Engineer: Which surface does this 70-residue minibinder cover? Its target is a Roadblock/LAMTOR2 domain-containing protein from an unclassified Streptomyces.

The target sequence is: MNSQGTPPVKGAPLARNLSWVLEPLLELPHVEGGVVFSRDGLILGAAPGVATEDGEAVAAVTSSTLGSVRALVDRAAQGKDRTIDEVVVSTPQGLYYVAPAGEGAGLVLWAGREADLGRIAYEVQVQVGKLVAALSEAAKSRTAGA

The starting binder is: DDNPKAKVFISIKDGKIYITLTFYDDDGKLVIYTLVADGDDFYLYSNVENDDIDEIFEAFIYLYDVRISR

Computed backbone of the complex, before any changes:
């Protein structure tokens, strides 16, 4: 019983079969978890072991953060259209890497301090490409639930 | 130039929080805005002038308040 907090979550929601997007990212060294979310703040996929309440909180906060970053970029560029590439949060406790996926979704990954940010950024952008493609072809989403 | 991407980097270091926004303008110049939160004091730095600087500052403060927990 050394794990004092939450055990691995049983019954975490399987939101829309998009958790497969995270699978290759979770194999990267020091990566601890991730969520695929809608820009409305809903979970579209989550790493194993992410408690439902934690995944929902992350989805809501991250989607709101992207909205605030969108507003910041619009003000700073005076309406010139700029896409958001990434939002990175570096703390003493670890790293959060956030990437938008088209206009309707996003991906957030969190990792320990020793994680290789450059490798994470590269691999996340690869997975974002697959996520965007899957969202465009809604029929593909049913295979991610396996 | 066209459709250049924007990046945001948030760093917590020495008890201060740094929020940096970077993007390239239409001329290819790198534009940098940095908010530094030092306790209750906030400083916004920029390598360009912008008539909407107060609105940019408010947007940075809002992002700071929303900060990703964990």
């Amino acid at each position: 019983m050394n794990s004092q907090g939450t055990p691995p979550v049983k019954g975490a929601p399987l939101a829309r079969n998009l958790s497969w997007v995270l699978e290759p990212l979770l194999e990267l060294p020091h990566v601890e978890g991730g969520v695929v979310f809608s820009r409305d703040g809903l979970i579209l996929g989550a790493a194993p072991g992410v408690a439902t309440e934690d995944g929902e909180a992350v989805a809501a906060v991250t989607s709101s953060t992207l909205g605030s970053v969108r507003a910041l970029v619009d003000r700073a560029a005076q309406g010139k259209d700029r896409t958001i590439d990434e939002v990175v949060v570096s703390t003493p406790q670890g790293l959060y890497y956030v990437a938008p996926a088209g206009e309707g979704a996003g991906l957030v990954l969190w990792a320990g301090r020793e994680a290789d940010l450059g490798r994470i950024a590269y691999e996340v952008q690869v997975q974002v490409g697959k996520l965007v493609a899957a969202l465009s072809e809604a029929a593909k989403s049913r295979t991610a639930g396996a | 130039d066209d459709n250049p991407k924007a990046k945001v980097f948030i760093s917590i270091k020495d008890g201060k929080i740094y929020i940096t926004l970077t993007f390239y303008d239409d001329d290819g110049k790198l534009v940098i805005y940095t908010l530094v939160a030092d306790g209750d004091d906030f400083y916004l730095y920029s390598n360009v002038e912008n008539d909407d600087i107060d609105e940019i500052f408010e947007a940075f403060i809002y992002l700071y308040d929303v900060r990703i927990s964990r």

Analyst: It covers an exposed strand edge and the neighbouring helix. The binder's first strand pairs with that edge through backbone hydrogen bonds, while side chains from its sheet and helix meet the target helix. All structures and outcomes here come from computation, and none has been checked by experiment.

Engineer: In the binder's first strand, Ala6 touches target Val73, and Val8 touches target Val69 and Val87. Is p.Ala6Ser/p.Val8Ala enhancing, neutral or detrimental for affinity?

Analyst: Detrimental, by prediction, so the start remains our baseline, the best design so far. Both positions keep their contacts, but binder Lys7 loses its salt bridge to target Asp85. Added polarity and reduced bulk probably suit these valines poorly, though the edits' effects cannot be separated.

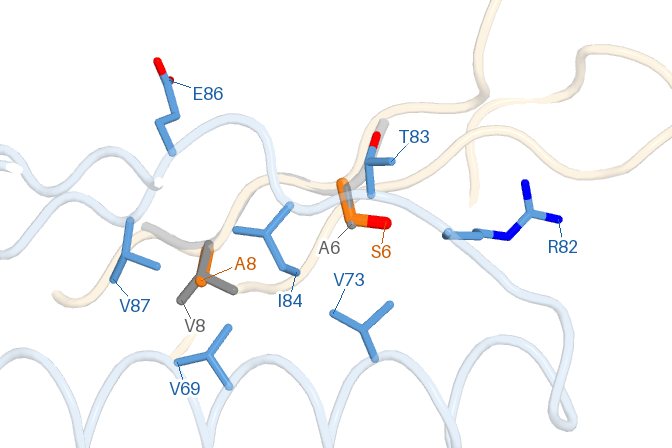
Edits p.Ala6Ser/p.Val8Ala near target Val69, Val73 and Val87, with old side chains gray, new ones orange and target residues blue. Only one of the repeated predictions is pictured each time, with dashes for its possible hydrogen bonds; a bond that most other predictions lack is treated as absent in the text.

Engineer: The binder's last residue, Arg70, has no stable target contact. Does p.Arg70Phe retain, exceed or fall short of baseline binding?

Analyst: It far exceeds it in the model and becomes the baseline. The ring lies against target Val61, Thr62, Thr65, Val89 and Tyr96. Burying this patch likely outweighs losses elsewhere, including the salt bridge from binder Glu55 to target Arg75.

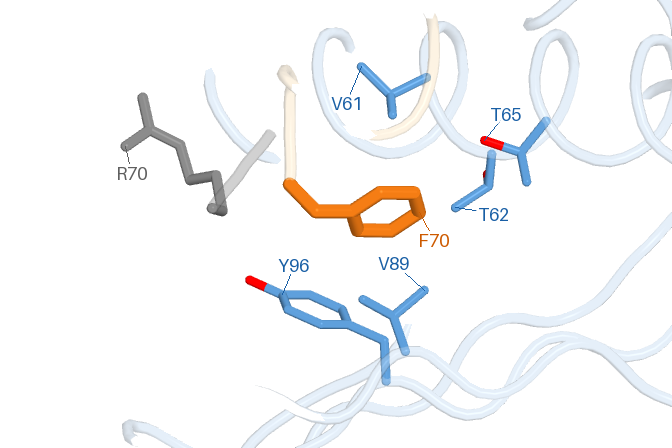
Edit p.Arg70Phe near target Val61, Thr62, Thr65, Val89 and Tyr96, with the old binder overlaid on the new pose.

Engineer: Binder Phe70 now occupies that patch, while Ala6 touches target Val73 and bonds to the backbones of target Thr83 and Asp85. What does p.Ala6Pro/p.Phe70Gln do to binding?

Analyst: It greatly weakens predicted binding. Binder Gln70 finds no lasting contact. Pro6 reaches target Arg82 but, lacking an amide hydrogen, loses the bond to target Thr83. Both the vacated patch and the interrupted strand pairing plausibly contribute.

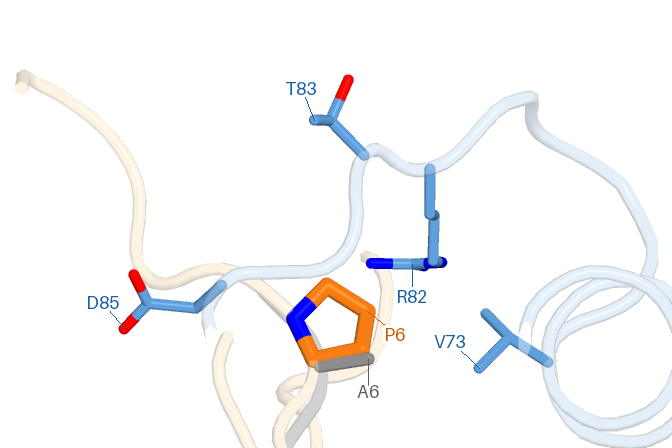
Edit p.Ala6Pro beside target Val73, Arg82, Thr83 and Asp85.

Engineer: Binder Ile10, in the first strand, rests on target Val89 and pairs with target Val88 and Ser90. How would you classify p.Ile10Val?

Analyst: Detrimental to computed affinity, so isoleucine stays. Valine keeps the same partners, leaving no obvious explanation. Being one carbon smaller, it may fill the space less snugly.

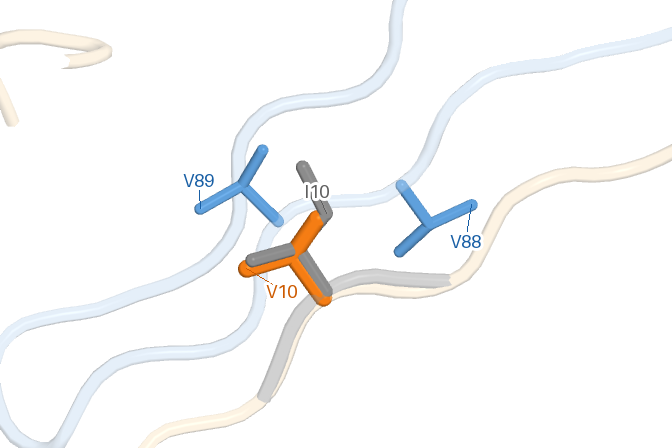
Edit p.Ile10Val beside target Val88 and Val89.

Engineer: Binder Ser11 grazes target Ser90, and Arg67 in the binder helix has no settled contact. Does p.Ser11Glu/p.Arg67Leu match, exceed or trail the baseline?

Analyst: It exceeds it in predicted binding, and both edits carry forward. Binder Glu11 still only grazes that serine, Leu67 brushes target Thr65, and binder Phe70 loses target Tyr96. These contacts do not explain the gain or show which edit matters.

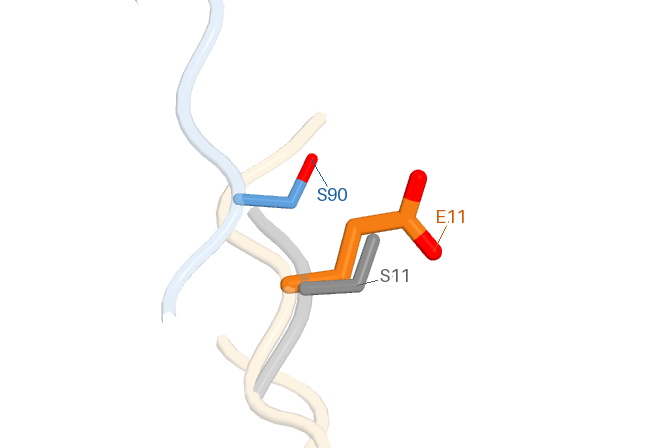
Edit p.Ser11Glu next to target Ser90.

Engineer: Binder loop residue Pro4 skims target Asp81, Arg82 and Thr83, while Phe60 in the binder helix meets target Leu72. What does p.Pro4Asn/p.Phe60Leu do?

Analyst: Nothing notable; modelled binding holds steady, and the baseline stands. Binder Asn4 adds a backbone hydrogen bond to target Thr83, and Leu60 still covers target Leu72. Binder Ile56 loses target Arg75, so small changes may cancel.

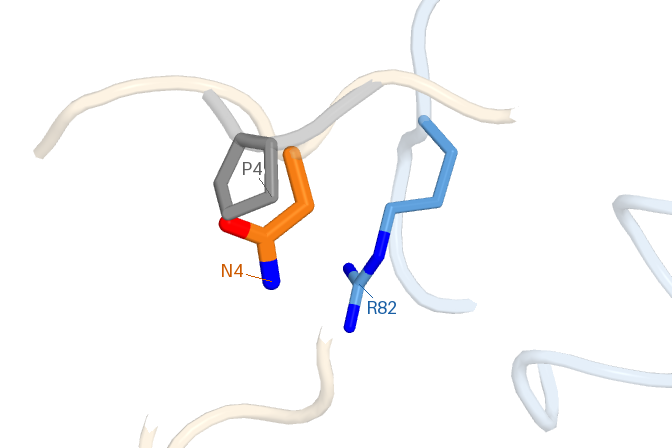
Edit p.Pro4Asn near target Arg82.

Engineer: Binder strand residue Ile12 touches target Thr91 and shares a backbone bond with target Ser90. Is p.Ile12Leu enhancing, neutral or detrimental?

Analyst: Neutral in the prediction, and not kept. Leucine preserves both interactions, suggesting that side-chain branching matters little here.

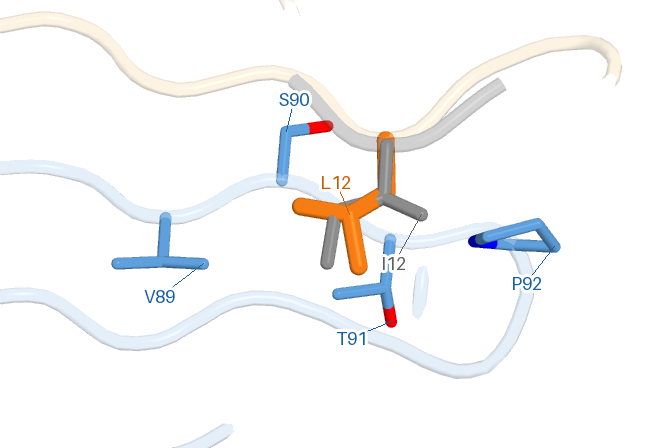
Edit p.Ile12Leu alongside target Val89 through Pro92.

Engineer: Asp26, in a binder loop, forms a salt bridge with target Arg82. Does the p.Asp26Tyr mutant retain, exceed or fall short of baseline binding?

Analyst: It is expected to retain it, so the baseline stays. Tyrosine only brushes the arginine. The lost bridge may be worth little, as is common where water competes for the charges.

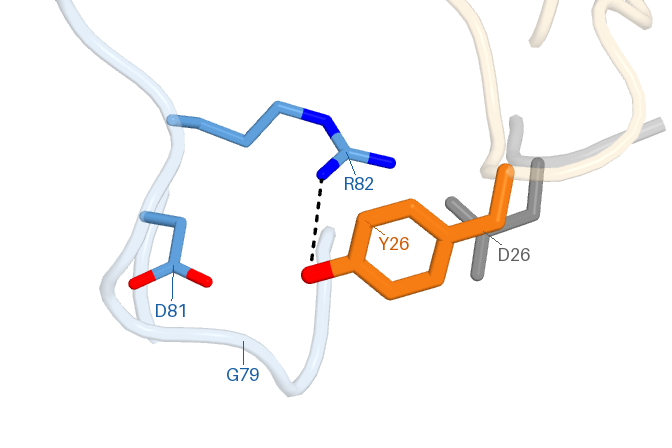
Edit p.Asp26Tyr near target Gly79, Asp81 and Arg82.

Engineer: Lys5 opens the binder's first strand and leans on target Asp85. What does p.Lys5Gln do to binding?

Analyst: Predicted binding hardly moves, and lysine stays. Glutamine makes the same contact, so a positive charge seems unnecessary here.

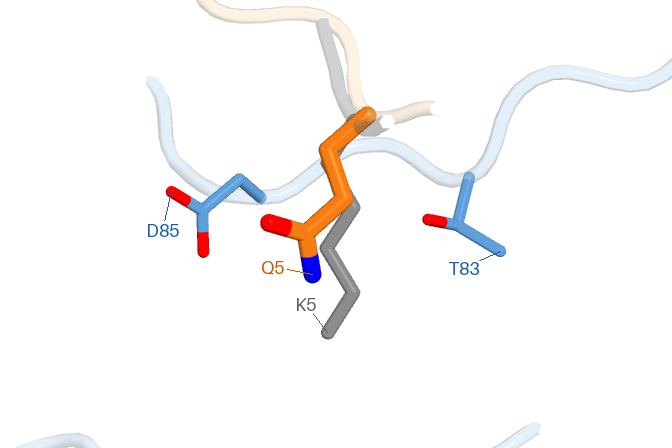
Edit p.Lys5Gln beside target Thr83 and Asp85.

Engineer: Binder Pro4 still skims the target loop, and Tyr62 in the binder helix lies against target Ser68. How does p.Pro4Asn/p.Tyr62Asp classify?

Analyst: As enhancing predicted affinity, and both edits join the baseline. Binder Asn4 bonds to the backbone of target Thr83, Asp62 scarcely reaches target Ser68, and binder Glu55 gains contact with target Arg75. Longer strand pairing may help, but the same bond brings no net gain alongside p.Phe60Leu, so neither edit earns sole credit.

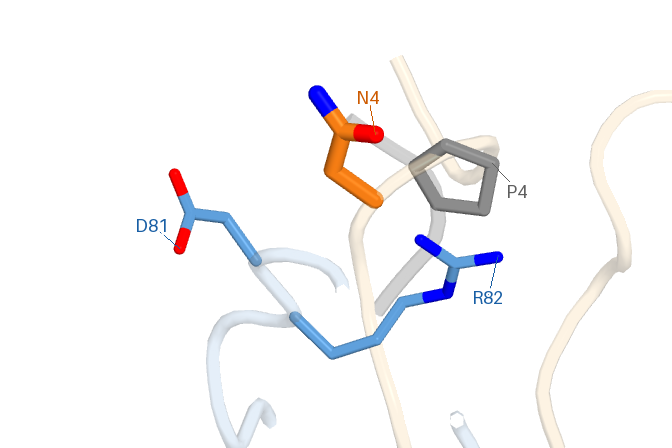
Edit p.Pro4Asn near target Asp81 and Arg82.

Engineer: Binder Ile12 meets target Ser90 and Thr91, and binder Leu67 brushes target Thr65. Where does p.Ile12Thr/p.Leu67Ile stand against the baseline?

Analyst: It retains modelled binding and is not adopted. Threonine keeps the backbone bond but gives up target Thr91, while isoleucine stays marginal. Binder Glu55 also leaves target Arg75. Neither lost contact appears essential.

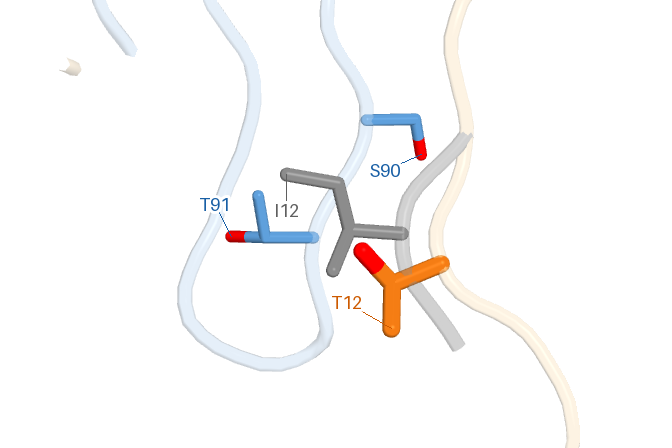
Edit p.Ile12Thr beside target Ser90 and Thr91.

Engineer: Binder Glu11 and Leu67 lightly touch target Ser90 and Thr65, respectively. What does p.Glu11Phe/p.Leu67Val do?

Analyst: Computed binding holds steady, as does the baseline. Both new side chains remain peripheral. Binder Val66 gains target Thr65 and binder Phe70 gains target Thr62 and Val89, perhaps offsetting binder Ile12 losing its backbone bond and side-chain contact.

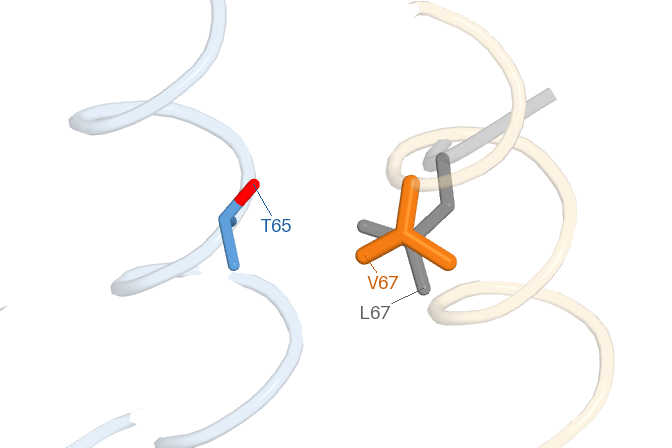
Edit p.Leu67Val next to target Thr65.

Engineer: Binder Ala6 faces target Val73, and Leu63 in the binder helix covers target Ser68 and Val69. Is p.Ala6Glu/p.Leu63Asp enhancing, neutral or detrimental?

Analyst: Strongly detrimental, the model predicts. Glutamate gains a salt bridge to target Arg82 and aspartate a hydrogen bond to target Ser68, but position 63 lets go of target Val69. Binder Leu21 and Phe23 also lose target Leu72 and Ala76. The polar bonds probably cannot repay the cost of putting charges against a hydrophobic face.

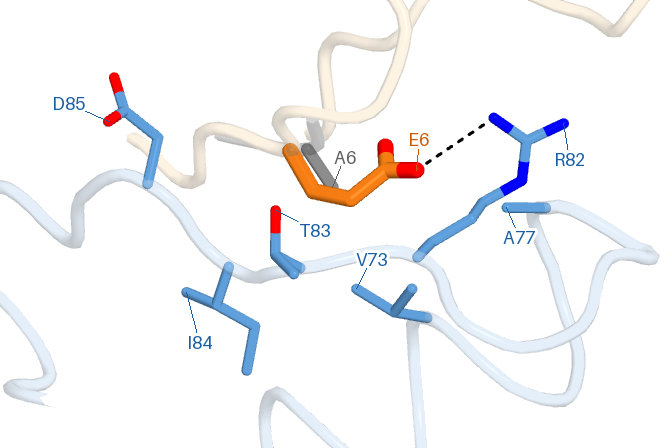
Edit p.Ala6Glu among target Val73, Ala77, Arg82 and Thr83.

Engineer: Binder strand residue Phe9 lies across target Val88 and Ser90. Does p.Phe9Tyr retain, exceed or fall short of baseline binding?

Analyst: It retains it in the prediction, and phenylalanine stays. Tyrosine loses the serine but still covers the valine, which may be the more useful partner for a ring.

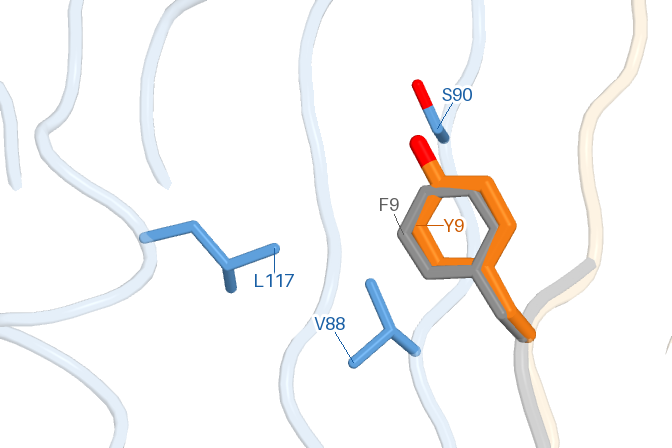
Edit p.Phe9Tyr near target Val88, Ser90 and Leu117.

Engineer: Binder Asn4 pairs with target Thr83, and binder Lys5 touches target Asp85. What does p.Asn4Arg/p.Lys5His do to binding?

Analyst: Nothing notable is predicted, so neither is kept. Histidine hydrogen-bonds to the aspartate. Arginine preserves the backbone bond and contacts target Arg82, where repulsion between like charges could cancel any benefit.

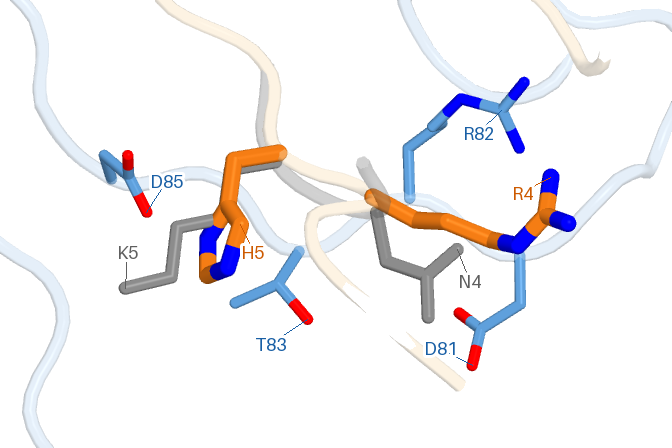
Edits p.Asn4Arg/p.Lys5His near target Asp81, Arg82, Thr83 and Asp85.

Engineer: Asp25, in the binder's second strand, just reaches target Arg82. How would you classify p.Asp25Ala?

Analyst: Neutral for computed affinity, leaving the baseline unchanged. Alanine makes equally faint contact, so the carboxylate probably contributes little.

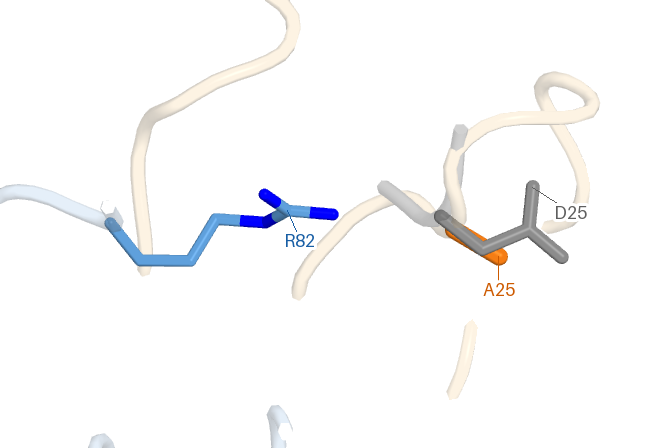
Edit p.Asp25Ala next to target Arg82.

Engineer: Binder Glu11 grazes target Ser90, and Ile56 in the binder helix sits against target Arg75 and Ala76. Does p.Glu11Asp/p.Ile56Val match, exceed or trail the baseline?

Analyst: This mutant matches its predicted binding without replacing it. Both shorter side chains keep their partners, suggesting that the extra reach is dispensable.

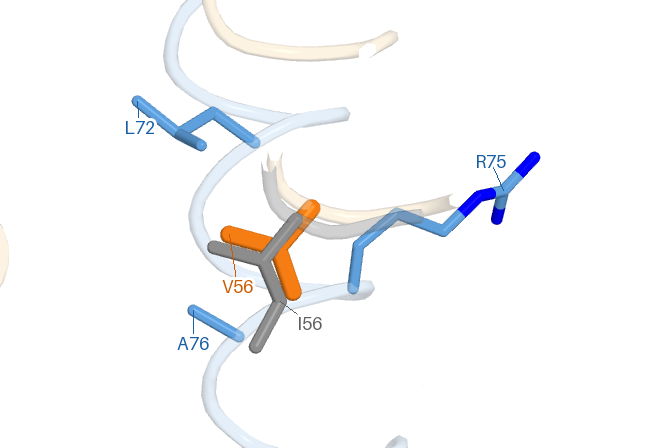
Edit p.Ile56Val beside target Leu72, Arg75 and Ala76.

Engineer: In the pairing strand, binder Lys7 touches target Asp85 and Glu86, while binder Val8 nestles against target Val69 and Val87. What does p.Lys7Gln/p.Val8Arg do?

Analyst: It sharply weakens predicted binding and is set aside. The mutant cannot be placed reliably on the target, so its contacts are unknown. A long, charged arginine probably fits badly between the valines, although the glutamine may contribute too.

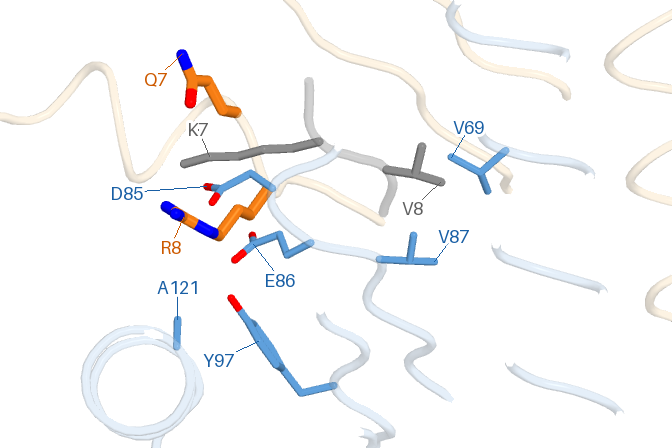
Edits p.Lys7Gln/p.Val8Arg overlaid on the earlier design's pose, near target Val69, Asp85, Glu86 and Val87.

Engineer: Binder Asn4 and Ile12 make backbone bonds to target Thr83 and Ser90, and the isoleucine also touches target Thr91. Is p.Asn4Leu/p.Ile12Phe enhancing, neutral or detrimental?

Analyst: Neutral in the model, and not adopted. Those interactions persist, phenylalanine also reaches target Val89, and binder Asn3 gains a hydrogen bond to target Arg82. Both edited positions seem tolerant, perhaps because they work mainly through the backbone.

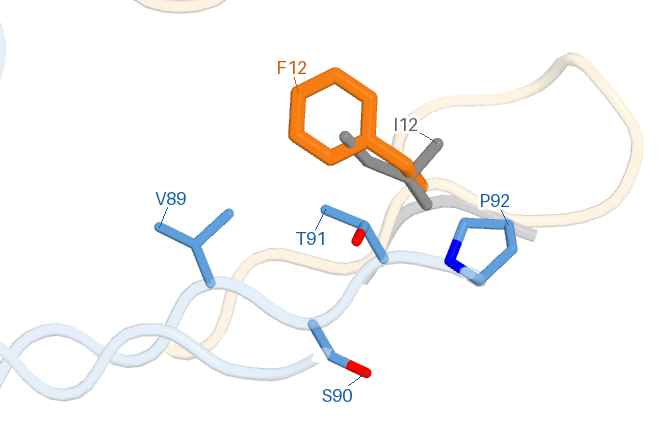
Edit p.Ile12Phe alongside target Val89 through Pro92.

Engineer: Which design comes out best overall?

Analyst: The one carrying p.Pro4Asn/p.Ser11Glu/p.Tyr62Asp/p.Arg67Leu/p.Arg70Phe. It is predicted to bind far better than the start, and its interface is modelled with confidence.

Its sequence is: DDNNKAKVFIEIKDGKIYITLTFYDDDGKLVIYTLVADGDDFYLYSNVENDDIDEIFEAFIDLYDVLISF

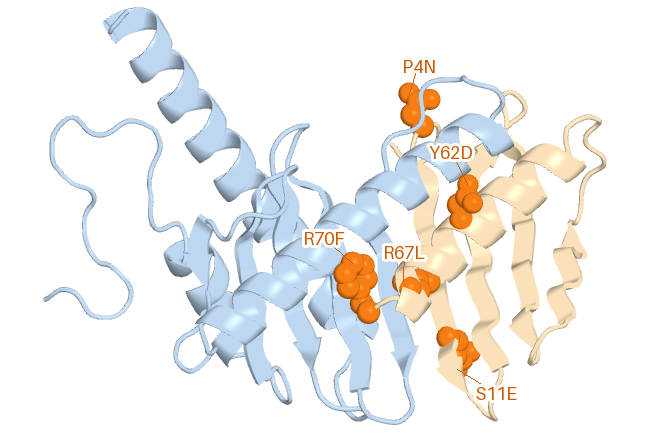
The whole final complex, with the target pale blue, the binder pale orange and side chains that differ from the start as orange spheres.

Engineer: What does this target want from a binder?

Analyst: The predictions favor a strand paired along target Thr83 to Ser90, backed by nonpolar side chains that fit: small Ala6, branched Val8, and isoleucine over valine at binder position 10. They also favor hydrophobic cover for the target helix, supplied by binder residues such as Leu21, Phe23 and Leu63. The clearest single gain is binder Phe70, although its only steady partner in the final design is target Val61.

Binder positions 4, 5, 11, 12, 25 and 26 appear tolerant, position 9 accepts either phenylalanine or tyrosine, and extra polar contacts do not reliably help. The predictions argue against losing the terminal ring, interrupting the strand with proline, shrinking position 8, or placing polar or charged groups at 6, 8 and 63, though the warnings about those three positions rest on paired edits.